Target, a SKP1 component POZ domain-containing protein from Caenorhabditis: MTICEIKLKFPNSPEPVVLKDKETIKKIPVILRAINIHNIDCETTDTIVKDPIEIPFPFETGQFFFDNILKYKRPAEPLKTKVTEYKEASEKSIEQLKEYMEIAEFMECDDFMRSIAFVLAKKFDKKTDAQIVPHFPASSV

Starting design, a 79-residue minibinder: MRRPLLALALIAYLLAEAGYEPEEEPSEEEDEEMWDILEEVVAERSGEDSALMELIREFRREARPDERAFRRLVRRFFR

Co-folded model of the target and the binder:
Amino acid sequence: MTICEIKLKFPNSPEPVVLKDKETIKKIPVILRAINIHNIDCETTDTIVKDPIEIPFPFETGQFFFDNILKYKRPAEPLKTKVTEYKEASEKSIEQLKEYMEIAEFMECDDFMRSIAFVLAKKFDKKTDAQIVPHFPASSV
Amino acid sequence: MRRPLLALALIAYLLAEAGYEPEEEPSEEEDEEMWDILEEVVAERSGEDSALMELIREFRREARPDERAFRRLVRRFFR
């Protein structure tokens, strides 16, 4: 069995985090492309990437992403899916969920992104305009 | 991406409330129909002069030059 070790650098962490789980690595196109720069197939060759991959998100956001990336599948029927299928995400604030969608976009992880978007859309259910609109400032430029 | 991802979730929520499923590769007419439906939903929910309507019209203006890319993101939310 081959070894795969990828270092991830978060801006608010002094030490890189080591990612070793091949199933997780195979799900993340950005990480796969970084490995391929070195012309290495981690399925057949021991892979230890010396240069950390810069992840421009807080460590806590990355930790949530990696903890749930394998188990979160896009809802097959979003109108019938219960938010409790994504319990961990359902417990997060709208502002945290915004950041989870951003890391999902950065990592190009469509299933995870669609899972978080579903939870986020459910946060709007039964809310008034006064509760919704402040989350969308006039300009974020 | 220039648009906030949270805006995509809100738009998808409002369209789902109306029972609208966007086309995968919409024509310009289908894009305009989507926005017209969205504004109708918001007008019924909140009124023409609401803060939510102002927000939706802002999104509509921001999306226009790159509407196909925006539509694909909304479509991904429903698939």

The site on the target was mostly helical. It combined nonpolar residues, including M101, M113, F118 and F124, with charged ones such as K98, E105, D110 and D129, and extended into a loop from F136 to S140. None of these binders was made or assayed, and all structures and outcomes were computed. Each variant was compared with the parent, the best design up to that point, and every change was made in the binder.

Variant 1 combined L10K in helix 1 with E58W in helix 3. The starting design could not be placed reliably on the target, so none of its residues had assignable contacts. The variant was inferior by the score. Its placement was also uncertain, leaving no structural explanation.

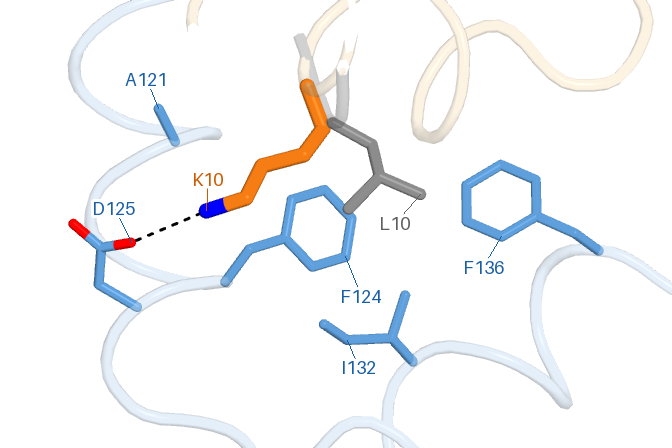
L10K near target F124, D125 and F136, with the old side chain in gray, the new one in orange and target residues in blue. In every panel, a dashed line is a polar contact in that particular model; a bond that most other predictions lack is treated as absent in the text.

Variant 2 made A7L and A16F in helix 1, and R76L and F77Y in helix 4. The predicted effect was negative. The changes added nonpolar bulk overall, but no defined binding mode emerged.

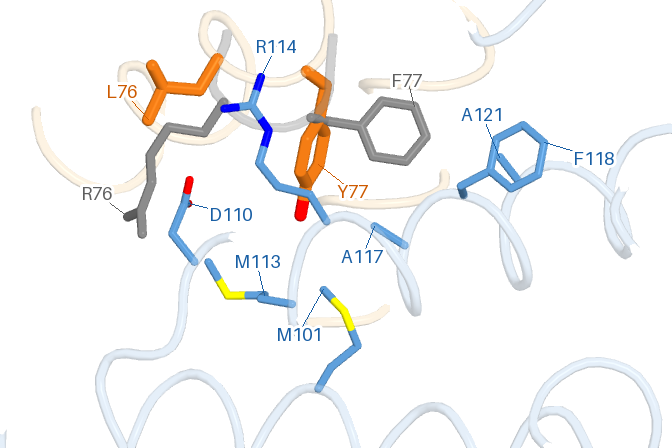
F77Y and R76L near target M101, D110, M113 and R114.

Variant 3 introduced an amide with S46N in helix 2 and an aromatic ring with L55Y in helix 3. Predicted affinity decreased, and the complex remained too uncertain to suggest why.

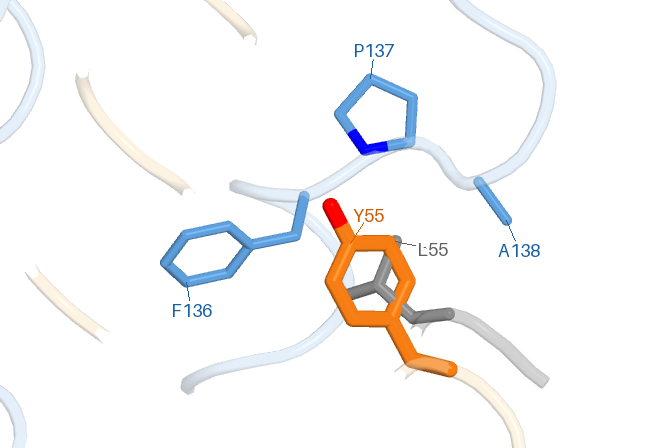
L55Y beside target F136, P137 and A138.

Variant 4 carried Y13L in helix 1, G47D in a loop and L52F in helix 3. Together they were predicted to diminish binding. Replacing glycine can restrict a loop, but without a dependable model of the complex the cause was unresolved.

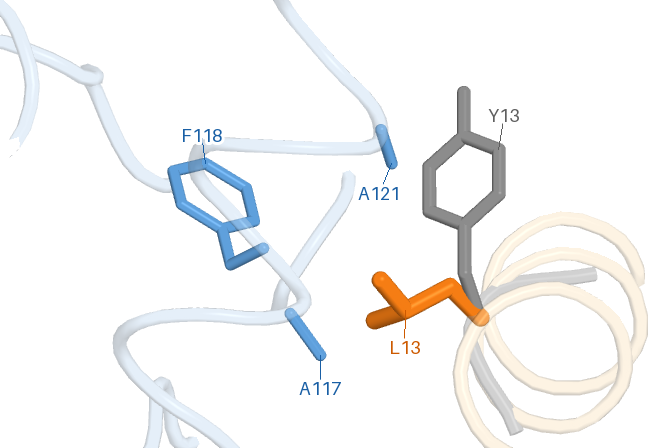
Y13L near target A117, F118 and A121, with the old binder superimposed on the new pose.

Variant 5 brought together Y13H in helix 1, S50N in a loop and R76V in helix 4. It scored as inferior to the parent, and its position on the target stayed undetermined.

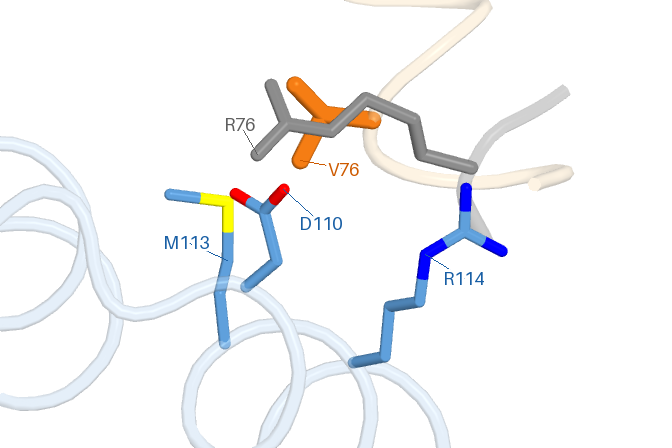
R76V near target D110, M113 and R114.

Variant 6 repeated Y13L and G47D, adding L5A in helix 1 and R45G in helix 2. The predicted effect was negative, again without interpretable contacts. The starting design therefore remained the parent.

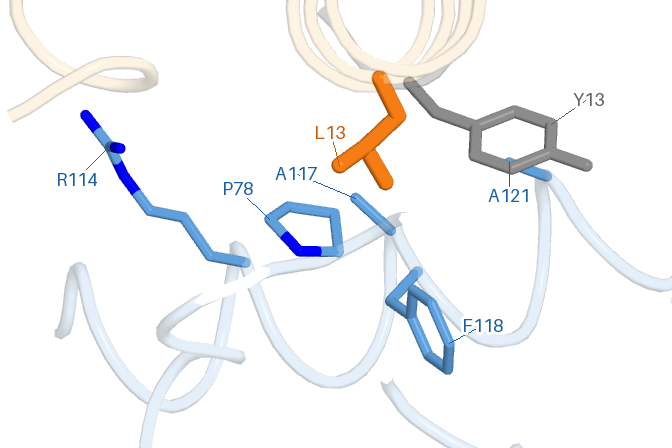
Y13L near target P78, R114 and F118, with the old binder overlaid on the new pose.

Variant 7 reversed a charge in the N-terminal loop with R3D and enlarged an aromatic side chain in helix 1 with Y13W. Neither original residue had an established partner. Predicted affinity increased, and this variant became the parent. The binder now adopted a defined pose, in which D3 lay against target K98 and formed a salt bridge with it, although the like-charged target E102 was close by. Binder W13 rested on target A121, F124, D125 and I132. A complementary charge and a broad indole ring plausibly anchored this end of the binder at separate points, but their individual contributions could not be separated.

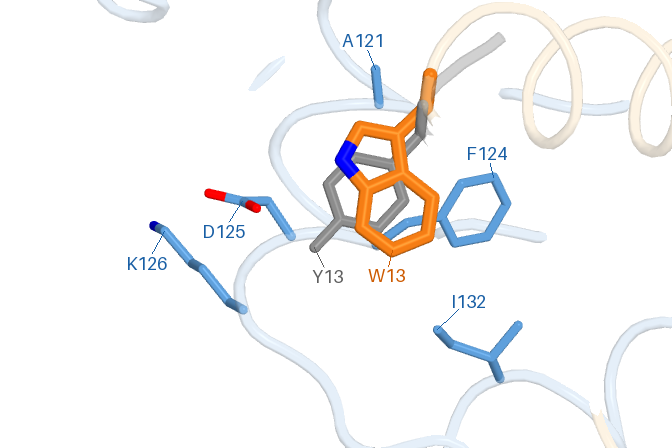
Y13W among target A121, F124, D125 and I132.

Variant 8 made R2K, A9L, L52V and L55Q. In the parent, R2 grazed target P137, and A9 in helix 1 sat against target A117 and L120. In helix 3, L52 met target D129 and L55 met target F136. Predicted affinity decreased sharply, and the defined pose was lost. Leucine may have been too large for position 9, while valine and glutamine may have weakened the packing of helix 3.

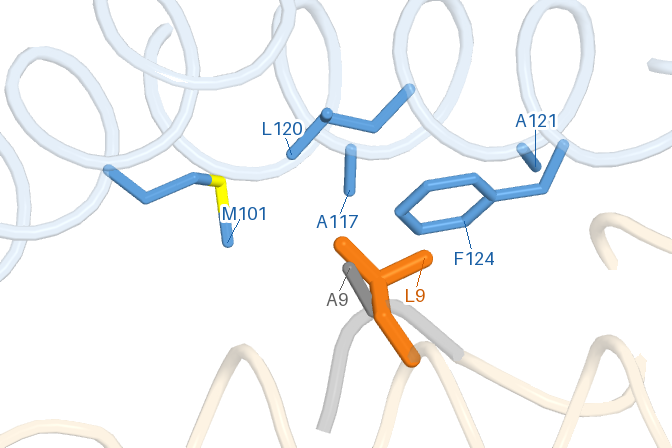
A9L facing target M101, A117, L120 and F124.

Variant 9 combined D3E, A7F, S46E and L55T. Binder D3 had paired with target K98, and S46 had formed a hydrogen bond to target D129. Binder L55 had leaned on target F136, which A7 only brushed. The variant was far inferior by the score and could no longer be positioned with confidence. Crowding at position 7, repulsion between the new E46 and target D129, and lost nonpolar surface at position 55 were all possible causes.

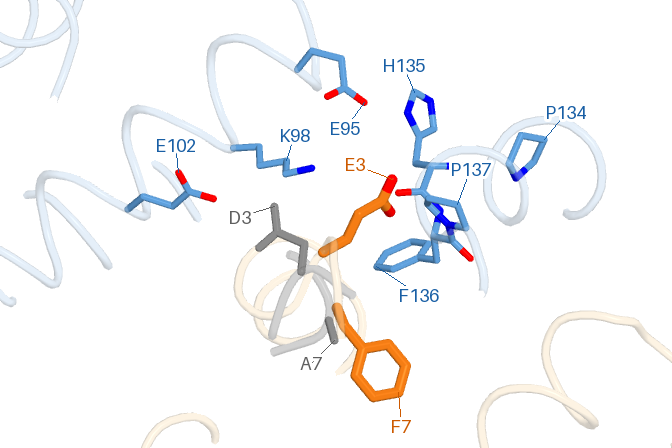
D3E and A7F near target K98, E102 and F136, with the variant superimposed on the earlier design's pose.

Variant 10 replaced two alanines, through A7P in helix 1 and A51S in helix 3. The former had lightly touched target F136, and the latter had been seated against target V133. The pair was predicted to diminish binding greatly, and no reliable pose remained. Proline lacks the backbone hydrogen-bond donor that a helix uses and may have distorted helix 1, while serine may have been a poorer neighbor for the target's valine. Variant 7 stayed the parent.

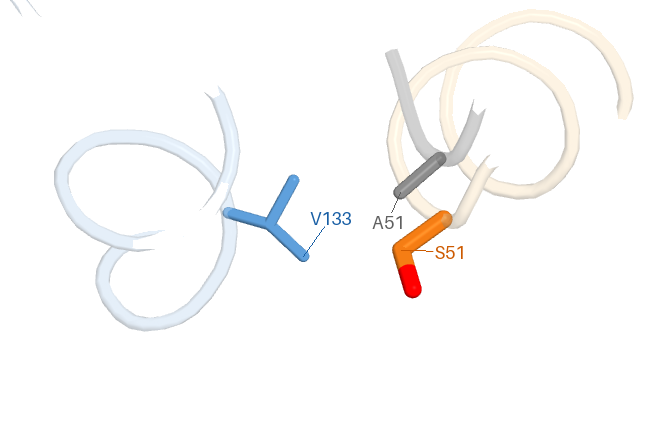
A51S beside target V133.

Variant 11 made L38V in helix 2, F59I in helix 3 and F78Y in the C-terminal loop. Of the original residues, only F59 had a consistent partner, target F136. The predicted effect was strongly positive, and all three changes were carried forward. Neither V38 nor I59 made a persistent contact with the target, and Y78 only just reached target R114. These contacts did not explain so large a gain, which may instead have arisen from packing within the binder.

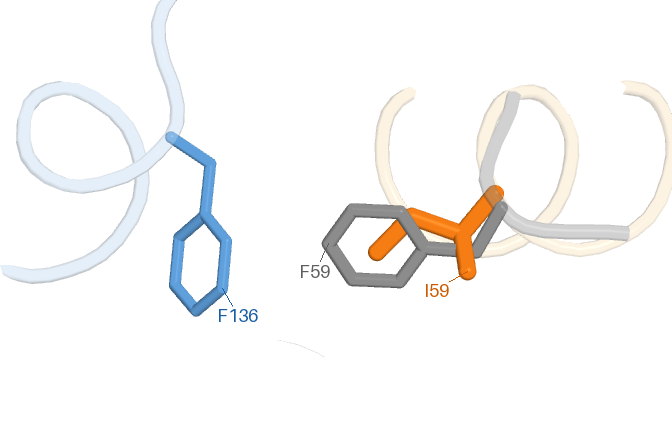
F59I near target F136.

Variant 12 carried L8A and L10Y in helix 1, P65A in helix 3 and V74L in helix 4. Binder L8 had skimmed target M113, and L10 had lain against target F124 and F136, whereas P65 and V74 had no regular partners on the target. The set was predicted to boost binding, and this variant became the parent. Binder Y10 retained both phenylalanine partners, while A8, A65 and L74 made no lasting target contact. Elsewhere in helix 1, L6 exchanged target L120 for K98 and M101, and A9 exchanged target A117 and L120 for M101. The gain could have reflected aromatic packing by Y10, a reseating of helix 1, or the greater helical preference of alanine and leucine over proline and valine.

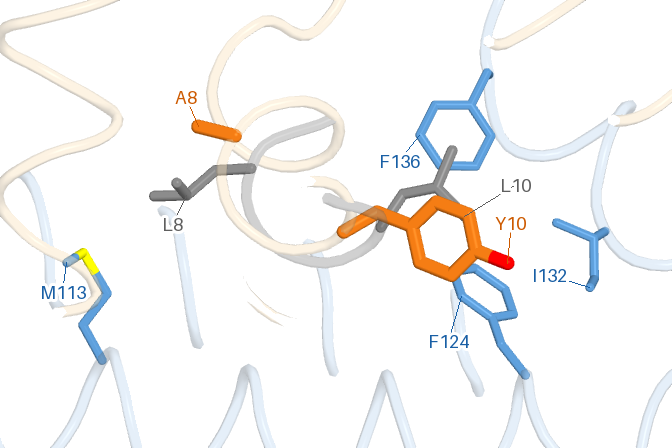
L10Y and L8A with target M113, F124, I132 and F136.

Variant 13 paired L5M with F77Y. Binder L5 had contacted target M101, E102 and E105. Binder F77 had nestled against target M101, M113 and A117, with a backbone hydrogen bond to target R114. Predicted affinity decreased markedly. The new M5 touched target M101, E105 and M113, while Y77 touched target M113, R114 and A117 but lacked the M101 contact and the hydrogen bond. Binder L6, I59 and R76 also lost their packing against target M101, F136 and D110, respectively. An added hydroxyl in a nonpolar patch, or a more flexible side chain at position 5, may have unsettled the wider interface.

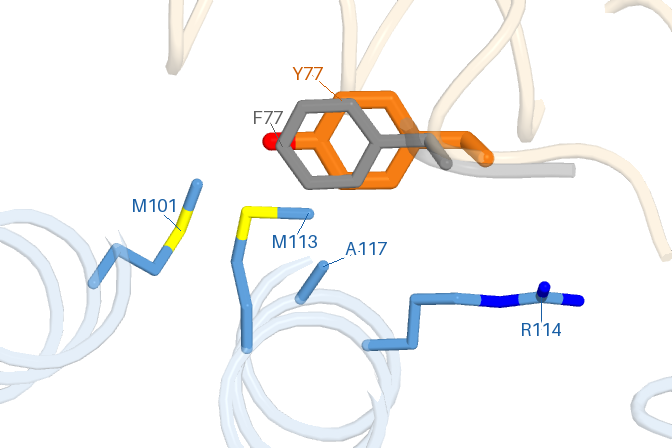
F77Y among target M101, M113, R114 and A117.

Variant 14 made A7Y and Y10M in helix 1. In the parent, A7 had marginal contact with target F136, and Y10 engaged target F124 and F136. The variant was much inferior by the score. Binder Y7 now lay on target F136 and hydrogen-bonded to the backbone of target P137, but M10 kept only target F136. Binder D3 gained target P137 while losing its salt bridge to target K98, W13 gained target F124, and L6 lost target M101 and F124. The added contacts apparently did not compensate, perhaps because a large residue at position 7 or the missing ring at position 10 shifted the helix.

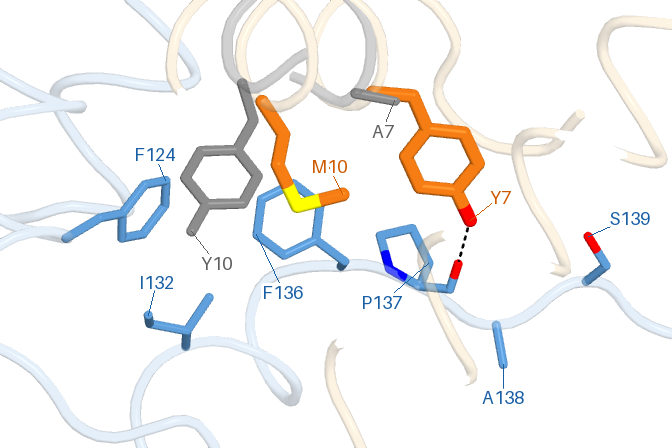
Y10M and A7Y near target F124, F136 and P137.

Variant 15 combined L5F with Y78Q. Binder L5 had spanned target M101, E102 and E105, while Y78 had made glancing contact with target R114. The predicted effect was negative. Binder F5 retained only target E105, and Q78 still grazed target R114. Binder R79 gained a backbone hydrogen bond to target R74, but R76 no longer packed against target D110. The rigid ring probably fitted position 5 less well than leucine, although a cost from removing Y78 could not be excluded.

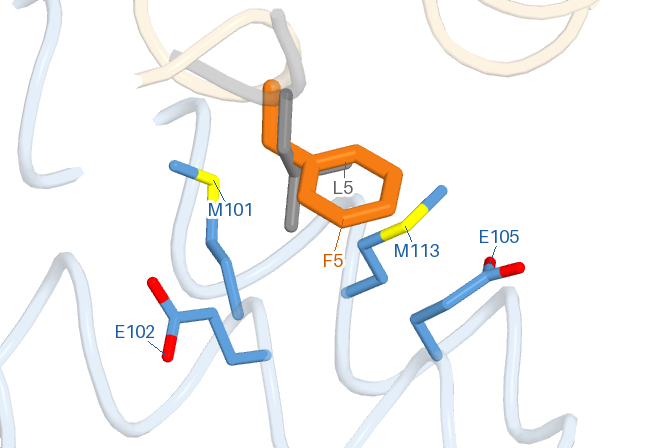
L5F near target M101, E102, E105 and M113.

Variant 16 made W13Y, R76H, F77A and Y78Q. In this parent, W13 lay among target P78, L79, F118, A121 and K122. Binder R76 formed salt bridges with target E105 and D110, hydrogen-bonded to the E105 backbone and touched target M113. Binder F77 covered target M101, M113 and A117, and Y78 brushed target R114. The changes were predicted to diminish binding severely. Binder Y13 reached only target A121 and D125, hydrogen-bonding to the latter. Binder H76 kept target D110 and M113 and made hydrogen bonds to target D110 and R114, but no salt bridges, while A77 and Q78 scarcely met target R114. Contacts along helix 1 also shifted, with L6 trading target M101 for L120. The smaller side chains likely gave up more buried surface and charge pairing than the new hydrogen bonds restored.

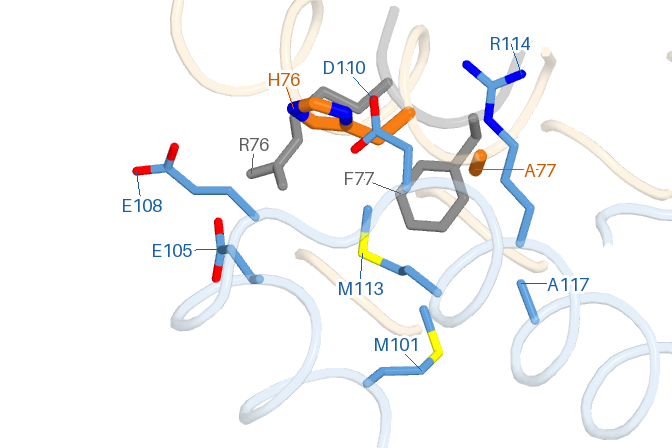
R76H and F77A near target M101, E105, D110, M113 and R114.

The best design overall was variant 12: MRDPLLAAAYIAWLLAEAGYEPEEEPSEEEDEEMWDIVEEVVAERSGEDSALMELIREIRREARADERAFRRLLRRFYR

It carried R3D, L8A, L10Y, Y13W, L38V, F59I, P65A, V74L and F78Y. It was far superior to the starting design by the score, and its interface was predicted with confidence.

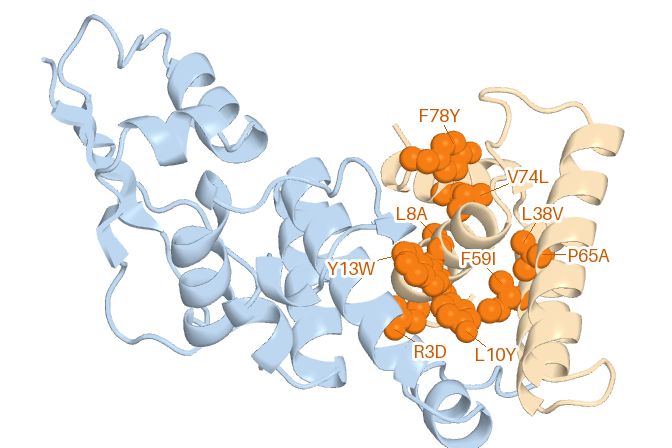
The final complex, with the target in pale blue, the binder in pale orange and side chains that differ from the starting design as orange spheres.

Because every variant contained several changes, preferences at single positions remained inferences. The predictions favored a largely nonpolar face on binder helix 1, with leucines at positions 5 and 6 and a small alanine at 9 around target M101, tyrosine at 10 against target F124 and F136, and tryptophan at 13 near target F118 and A121. They also favored aliphatic residues at binder positions 55 and 59 beside target F136, and phenylalanine at 77 on target M101, M113 and A117. Around this core, the preferred polar residues were aspartate at 3 for target K98, arginine at 45 and serine at 46 for target D129, and arginine at 76 for target E105 and D110. Binder V38, I59 and Y78 were favored as a group despite their sparse contacts. The predictions disfavored variants that put bulk at positions 7 or 9, proline in helix 1, polar groups at 55 or an acid opposite target D129, as well as those that replaced binder L5 or F77 or shortened the side chains at 13 and 76.